# A minibinder against a Clostridiaceae anti-sigma factor antagonist

The starting design was a helical minibinder of 91 residues, and it had no well-defined placement on its target, an anti-sigma factor antagonist from Clostridiaceae.

Target sequence: MIIETYIQEHIKIVKISGEVNFENYREFGEGLMRSIKGSHNILLDLEGLTYLNSMGLSCIVKAYAFVKKDKRDFKLCALKEPIKKLFTITKLDKMIALYETLEDARSAYKK

Starting binder sequence: MEEKYSLEDIDPDEFDELFEELNEKVVKIGKKYKGKLDDDEKDELKDEFEDYAERLFERFVKKNKPSESSAEIIYILLRDLMLGGGLELAQ

Backbone model:
């Protein structure tokens, strides 16, 4: 799995590609926590994420909790259907803002 | 979409401890049931996870005294993530 970050219009975009599974979820969690450091509002771009299990999901919730405690916004976009279902069955879709596309999420940040 | 759910009152380090313990147990229990998922075994898996999730929840609540809304979210996450992850690993 690969994590790439860039800043665009005061938002830090964290692009995640590949698979998060029980063999690499610790590496994923550590990389994600490093990626969200700083003062920027966060947008996870999950277009390249092809598999996510419960362990990977817990890493995202940890990152969410950190960013929200730091009084920053945390949004997700471009979830593939199997991954979106994980958020739905755990009710995380009611807590974390999900958007269909990167542009929809960026527009939400601009109000 | 509902604004009543928030985790802002929870220390991120406490989240880290909680989910590390959860994930270790998910792996252990899921591997225990690897290749053994008929309906009776799914019920046993569910019961084992629910029991452990309740113990983790009670300990976390006693230590952290979260708001009611945060406590609700944490309980749902512990129960549902453990069951989902365990079923994945057991298959």
């Amino acid at each position: 799995m690969i994590i790439e970050t860039y800043i665009q219009e005061h938002i830090k975009i964290v692009k995640i590609s590949g698979e998060v599974n029980f063999e690499n979820y610790r590496e994923f969690g550590e990389g994600l926590m490093r990626s969200i450091k700083g003062s920027h509002n966060i947008l996870l771009d999950l277009e390249g994420l092809t598999y996510l299990n419960s362990m990977g999901l817990s890493c995202i919730v940890k990152a969410y909790a950190f960013v929200k405690k730091d009084k920053r916004d945390f949004k997700l976009c471009a979830l593939k259907e199997p991954i979106k279902k994980l958020f739905t069955i755990t009710k995380l879709d009611k807590m974390i803002a999900l958007y269909e596309t990167l542009e929809d999420a960026r527009s939400a940040y601009k109000k | 979409m509902e604004e009543k759910y928030s985790l802002e009152d929870i220390d991120p380090d406490e989240f880290d401890e909680l989910f590390e313990e959860l994930n270790e147990k998910v792996v252990k229990i899921g591997k225990k049931y690897k290749g053994k998922l008929d309906d009776d075994e799914k019920d046993e898996l569910k019961d084992e996870f629910e029991d452990y999730a309740e113990r983790l929840f009670e300990r976390f609540v006693k230590k952290n005294k979260p708001s009611e809304s945060s406590a609700e979210i944490i309980y749902i996450l512990l129960r549902d993530l453990m069951l989902g992850g365990g079923l994945e690993l057991a298959q």

Nothing was measured experimentally; all structures and binding effects are computational predictions. A script chose the replacements, all in the binder, and each mutant was compared with its parent, the best design up to that point.

## The N-terminal loop and helix 1

For P12A, the predicted outcome was a loss of affinity. The replacement exchanged the rigid proline ring in helix 1 for a methyl side chain. Neither design could be placed reliably on the target, so contacts offered no explanation. The starting design remained the parent.

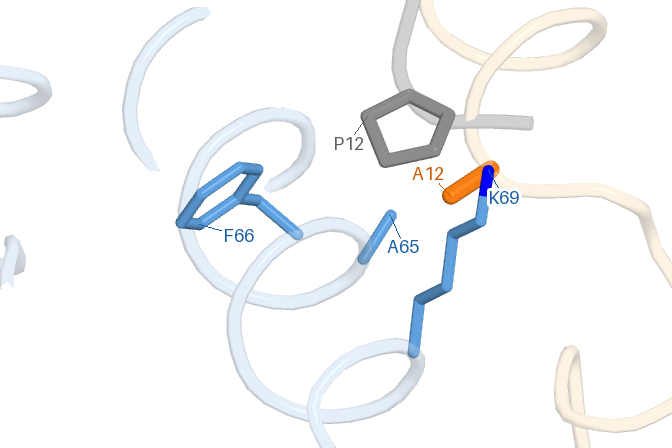
P12A near target A65, F66 and K69, with the old side chain gray, the new one orange and target residues blue. Only one of the repeated predictions is pictured each time, with dashes for its possible hydrogen bonds; some don't hold up in repeat predictions, and the text doesn't count them.

M1S/Y5K/E8G was flagged as making little difference to predicted affinity. All three positions lay in the binder's N-terminal loop. S1 and K5 found no lasting partner, while G8 formed a backbone-to-backbone hydrogen bond with target K69. That bond brought no evident advantage, and the mutant was set aside.

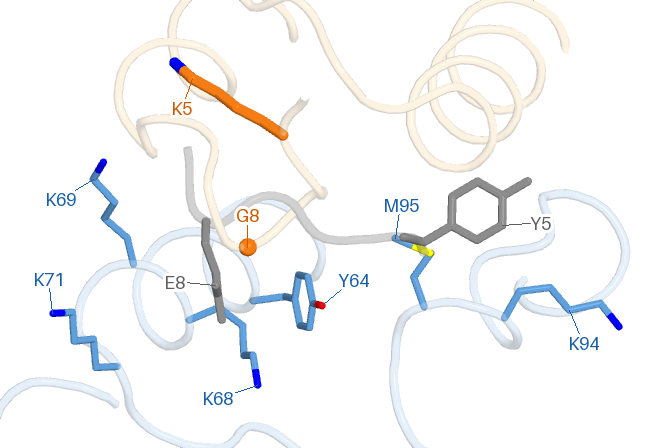
E8G and Y5K, shown with target Y64, K68, K69, K71, K94 and M95.

All told, the F15L mutant was predicted to bind far more strongly. The binder now took up a defined position, although L15 in helix 1 only grazed target A65. So slight a contact hardly explained the gain; possibly the bulky, rigid phenyl ring had kept the helix from settling against the target. This mutant became the parent.

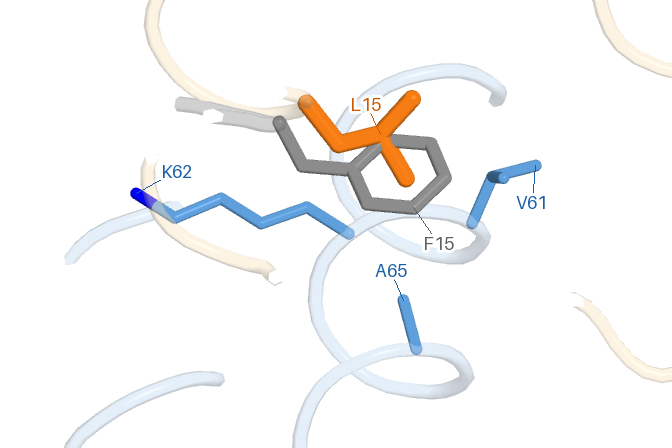
F15L beside target V61, K62 and A65.

## Helix 3 and the terminal loops

When L81R/E88H was modeled, the complex was greatly destabilized. In the parent, L81 of helix 3 had rested against target S54 and L57, and loop residue E88 had hydrogen-bonded to target Y51. The mutant lost its defined placement. A long, charged arginine plausibly suited this partly nonpolar patch poorly, but the pair did not separate that cost from the change at position 88.

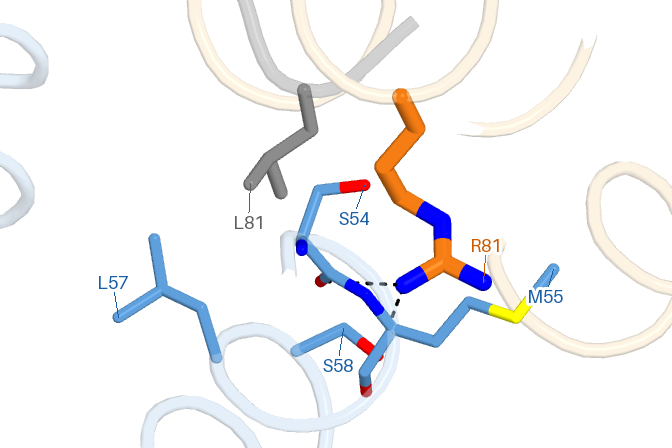
L81R with target S54, M55, L57 and S58.

For I73S/D80L/L81R, the prediction was a large loss of affinity. Binder I73 had lain against target K91, L92 and M95, whereas D80 had only brushed target I89 and T90. With L81 also replaced, helix 3 exchanged two hydrophobic contact residues for polar ones, which may be why no reliable arrangement remained. The effect of D80L could not be read separately.

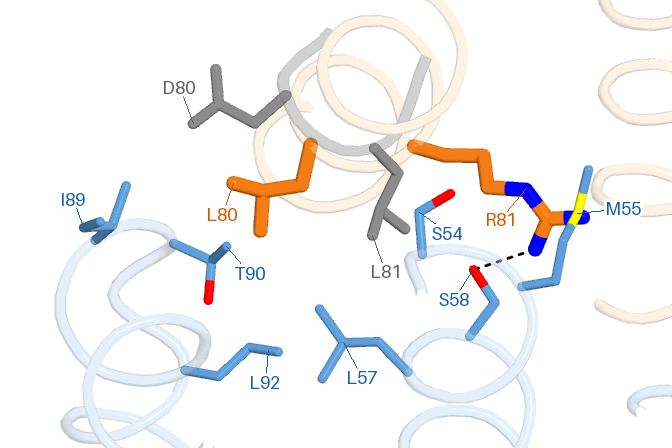
L81R and D80L with target S54, M55, L57, S58, I89, T90 and L92.

E8K/L81R/E88H was flagged for a steep fall in predicted affinity. In addition to the changes near the C-terminus, it reversed the charge of binder E8, which had leaned on target K68. Two neighboring lysines might repel, but L81R/E88H had already unsettled the complex without E8K, and this mutant likewise had no dependable placement.

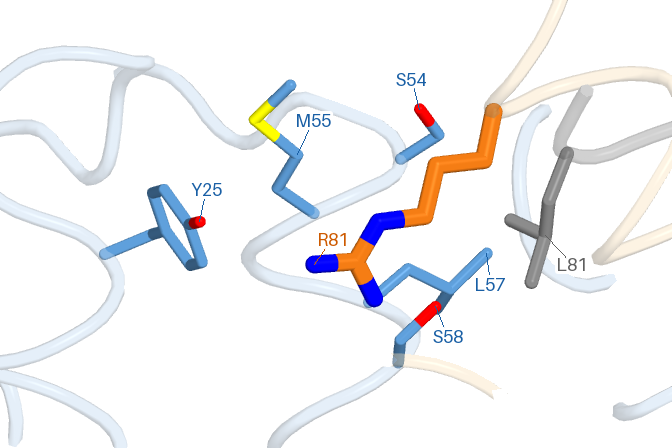
L81R among target Y25, S54, M55, L57 and S58.

On balance, the G85L mutant was expected to bind more weakly. The glycine in helix 3 had scarcely reached target S54, and leucine packed against both S54 and M55. Elsewhere, however, binder K4 lost its backbone hydrogen bond to target K94, P12 its contact with target A65, and N23 its hydrogen bond to target S58. The added bulk seemed to gain local contact by shifting the rest of the binder.

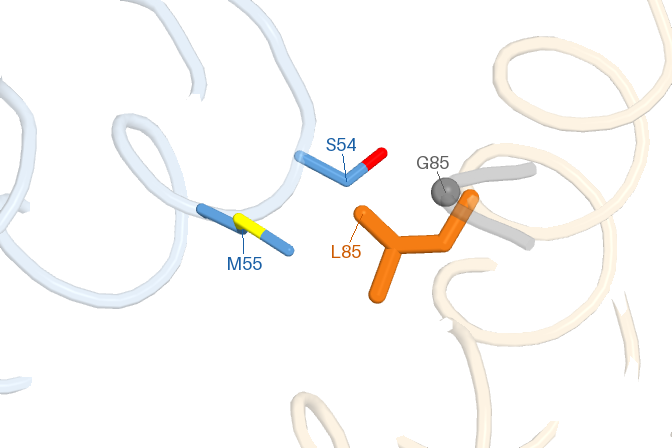
G85L next to target S54 and M55.

Modeling S69A/L81R gave a strongly destabilized complex. Binder S69 had made no persistent contact, so the loss of a defined placement pointed more naturally to the arginine, introduced where leucine had met target S54 and L57. An effect of S69A on helix 3 itself could not be excluded.

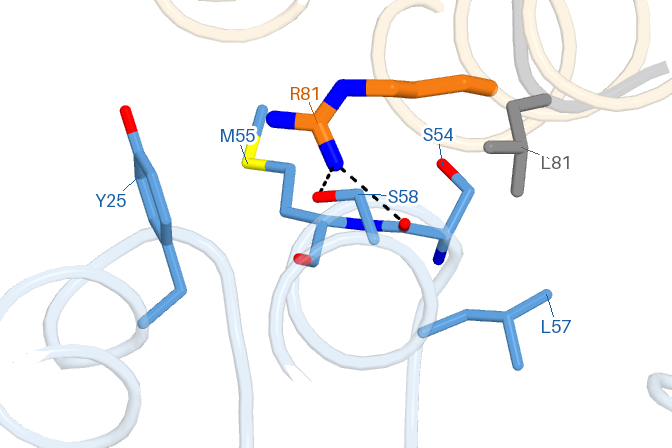
L81R, shown with target Y25, S54, M55, L57 and S58.

The computed outcome for E3T/Y5D/E24R was reduced affinity. T3 lost the contact that E3 had made with target M95. Y5 had packed against target K94 and M95 and bonded to the K94 backbone, whereas D5 merely skimmed M95. In helix 1, E24R replaced a salt bridge to target R26 with a glancing contact between like charges. Binder S6 gained contact with target Y64, but K4, P12 and I73 each lost an interaction. Both the missing aromatic ring and the charge reversal were plausible causes.

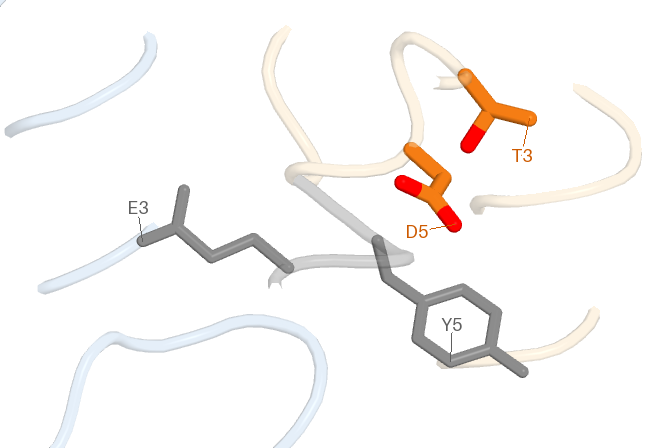
E3T and Y5D, with the old binder laid onto the new pose and no target residue near enough to draw.

E88H alone was flagged for a loss of predicted affinity. Histidine only grazed target Y51, to which glutamate had hydrogen-bonded, and binder L81 lost contact with target L57. The complex nevertheless kept a defined arrangement, suggesting that L81R had caused the more severe damage in L81R/E88H. The F15L design was still the parent.

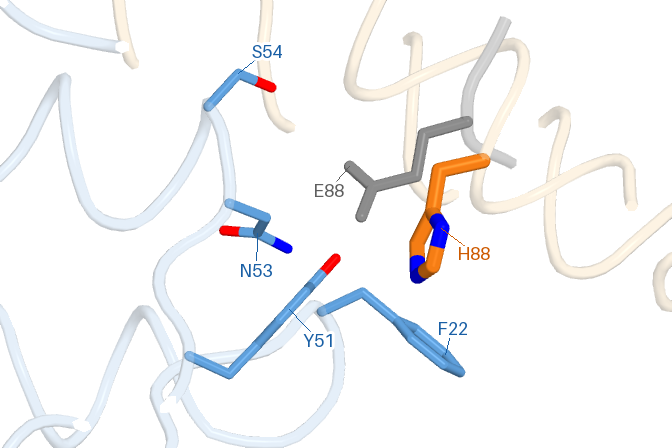
E88H with target F22, Y51, N53 and S54.

## The middle of helix 3 and the surface around target T90

Taken together, I76L/D80L/E88H was predicted to strengthen binding. L76 kept the contacts of isoleucine with target T90 and K91. L80 packed against target S54 and T90, where aspartate had made only marginal contact with I89 and T90, and H88 had no regular partner. Binder V27, E72 and L77 gained contacts with target F22, K91 and L57, respectively. The backbone bonds from K4 and Y5 to target K94 disappeared, as did the contact of L81 with target L57.

Since E88H alone had been unfavorable, the gain probably came from helix 3, perhaps because leucine at position 80 was easier to bury than a carboxylate. Neither new leucine was tested alone. All three replacements passed into the new parent.

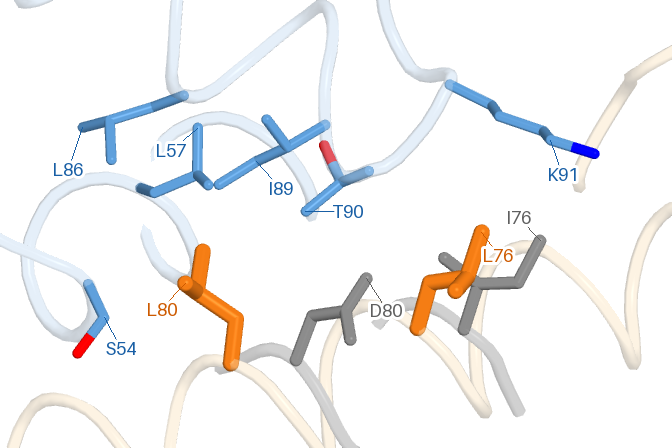
I76L and D80L with target S54, L57, L86, I89, T90 and K91.

When I73S was modeled on this parent, the complex was severely destabilized. Isoleucine had packed against target M95, and serine held no steady contact. A new contact between binder L80 and target I89 did not compensate. The result suggested that position 73 needed nonpolar bulk to meet the methionine.

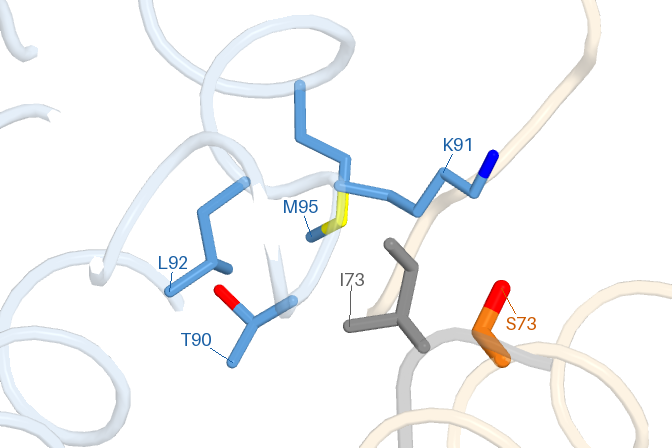
I73S near target T90, K91, L92 and M95.

For L77I/L81A, the predicted outcome was a gain of affinity. I77 retained contacts with target V61, T90 and L92 but not L57. A81 just reached target S54, where leucine had covered S54, M55 and S58. Binder I73 gained target L92, and V27 lost target F22. The contacts did not readily explain the gain, though less bulk may have let helix 3 seat better. Both replacements were carried forward. The tolerance of alanine also suggested that the trouble with L81R had been the arginine more than the missing leucine.

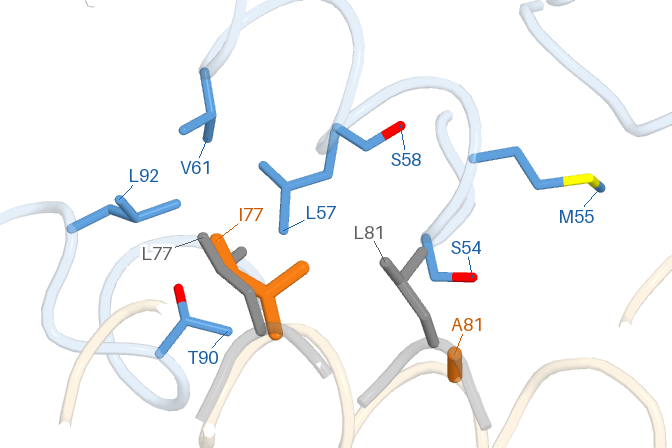
L77I and L81A with target S54, M55, L57, S58, V61, T90 and L92.

## Contacts across helices 1 and 3

E8K/I77L/G85L was flagged for lower predicted affinity. K8 lost the packing and salt bridge that E8 had made with target K68. L77 regained target L57 at the expense of L92, and L85, like the glycine before it, had no consistent partner. New contacts from binder V27 to target F22 and M55, and from K31 to target F22, did not offset the loss. The broken salt bridge was a plausible contributor, but its share was not isolated.

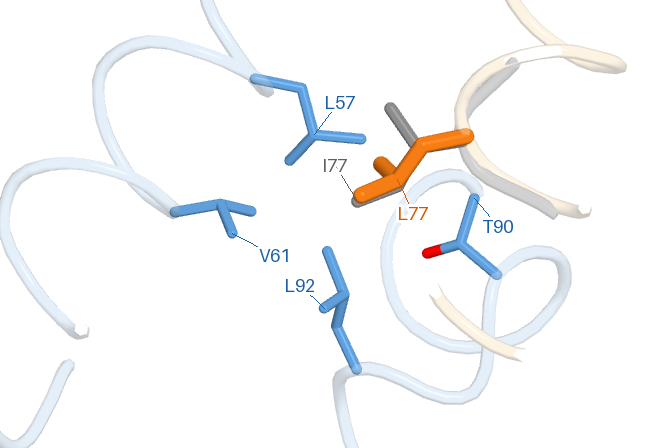
I77L beside target L57, V61, T90 and L92.

Overall, P12A on this parent was expected to weaken binding. Proline had nestled against target A65, F66 and K69, whereas alanine reached only A65. The ring apparently supplied useful packing surface. It may also have shaped helix 1 locally, which would fit the cost of the same replacement in the starting design.

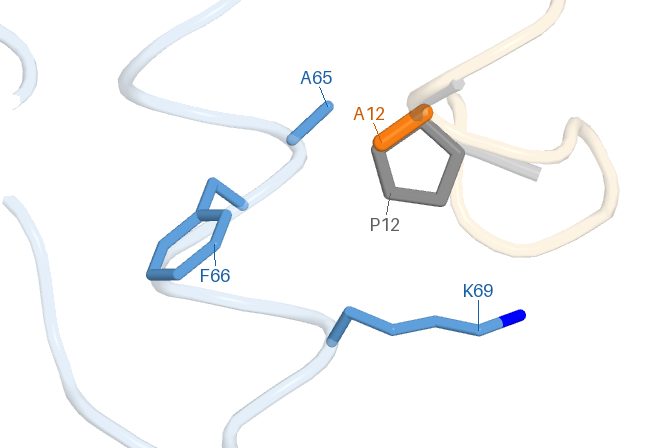
P12A with target A65, F66 and K69.

With I73S modeled in the parent carrying L77I/L81A, the complex was destabilized. Isoleucine had packed against target L92 and M95. Serine kept M95 and hydrogen-bonded to the backbone of target T90, while binder L7 gained target Y64. These contacts may explain why the penalty was milder than before, but they apparently did not make up for the hydrophobic side chain. The parent was retained.

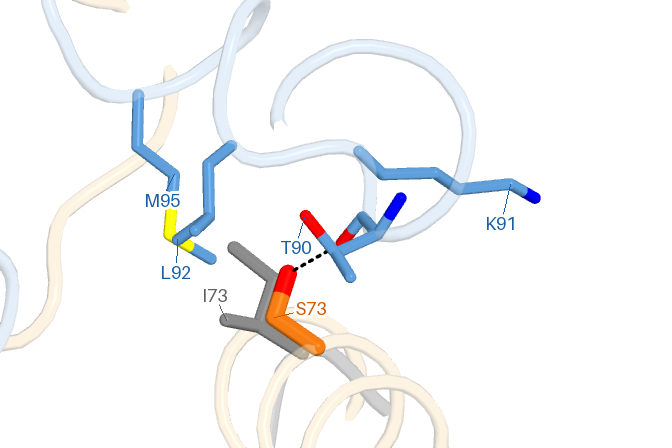
I73S, shown with target T90, K91, L92 and M95.

## The interface as a whole

The best design carried F15L/I76L/L77I/D80L/L81A/E88H. It had a confidently modeled interface and was predicted to bind far better than the starting design.

Final binder sequence: MEEKYSLEDIDPDELDELFEELNEKVVKIGKKYKGKLDDDEKDELKDEFEDYAERLFERFVKKNKPSESSAEIIYLILRLAMLGGGLHLAQ

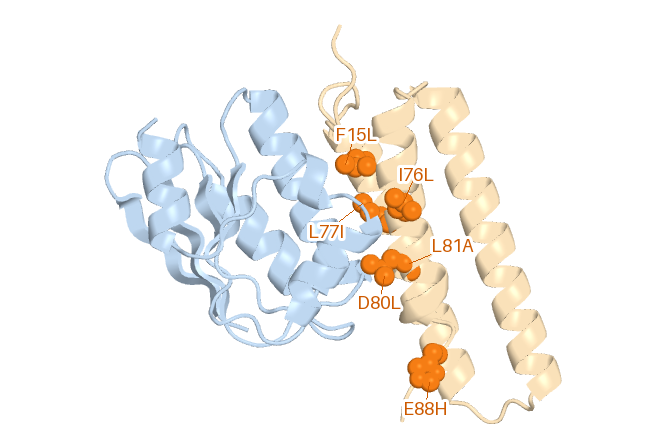
The final complex, with the target pale blue, the binder pale orange and side chains that differ from the start as orange spheres.

The predictions favored a hydrophobic face on binder helix 3, formed by I73, L76, I77 and L80, against target S54, V61, L86, T90, K91, L92 and M95. Of these binder residues, I73 had the most direct support. On helix 1 they favored proline at position 12 and leucine over phenylalanine at 15. Binder F19, N23 and V26, never varied, met the surface around target M55, S58 and V61, while Y5 and L7 in the loop lay against target M95. Acidic side chains complemented the target's basic ones, with binder E8, D16, E24 and E72 forming salt bridges to target K68, K62, R26 and K91, respectively.

The predictions disfavored serine at binder position 73, alanine at 12 and leucine in place of G85. Within combined replacements, they also disfavored arginine at 81, where alanine sufficed, and charge reversals at 8 and 24. H88 was carried along with a favorable combination, but when position 88 was tested alone, glutamate was preferred.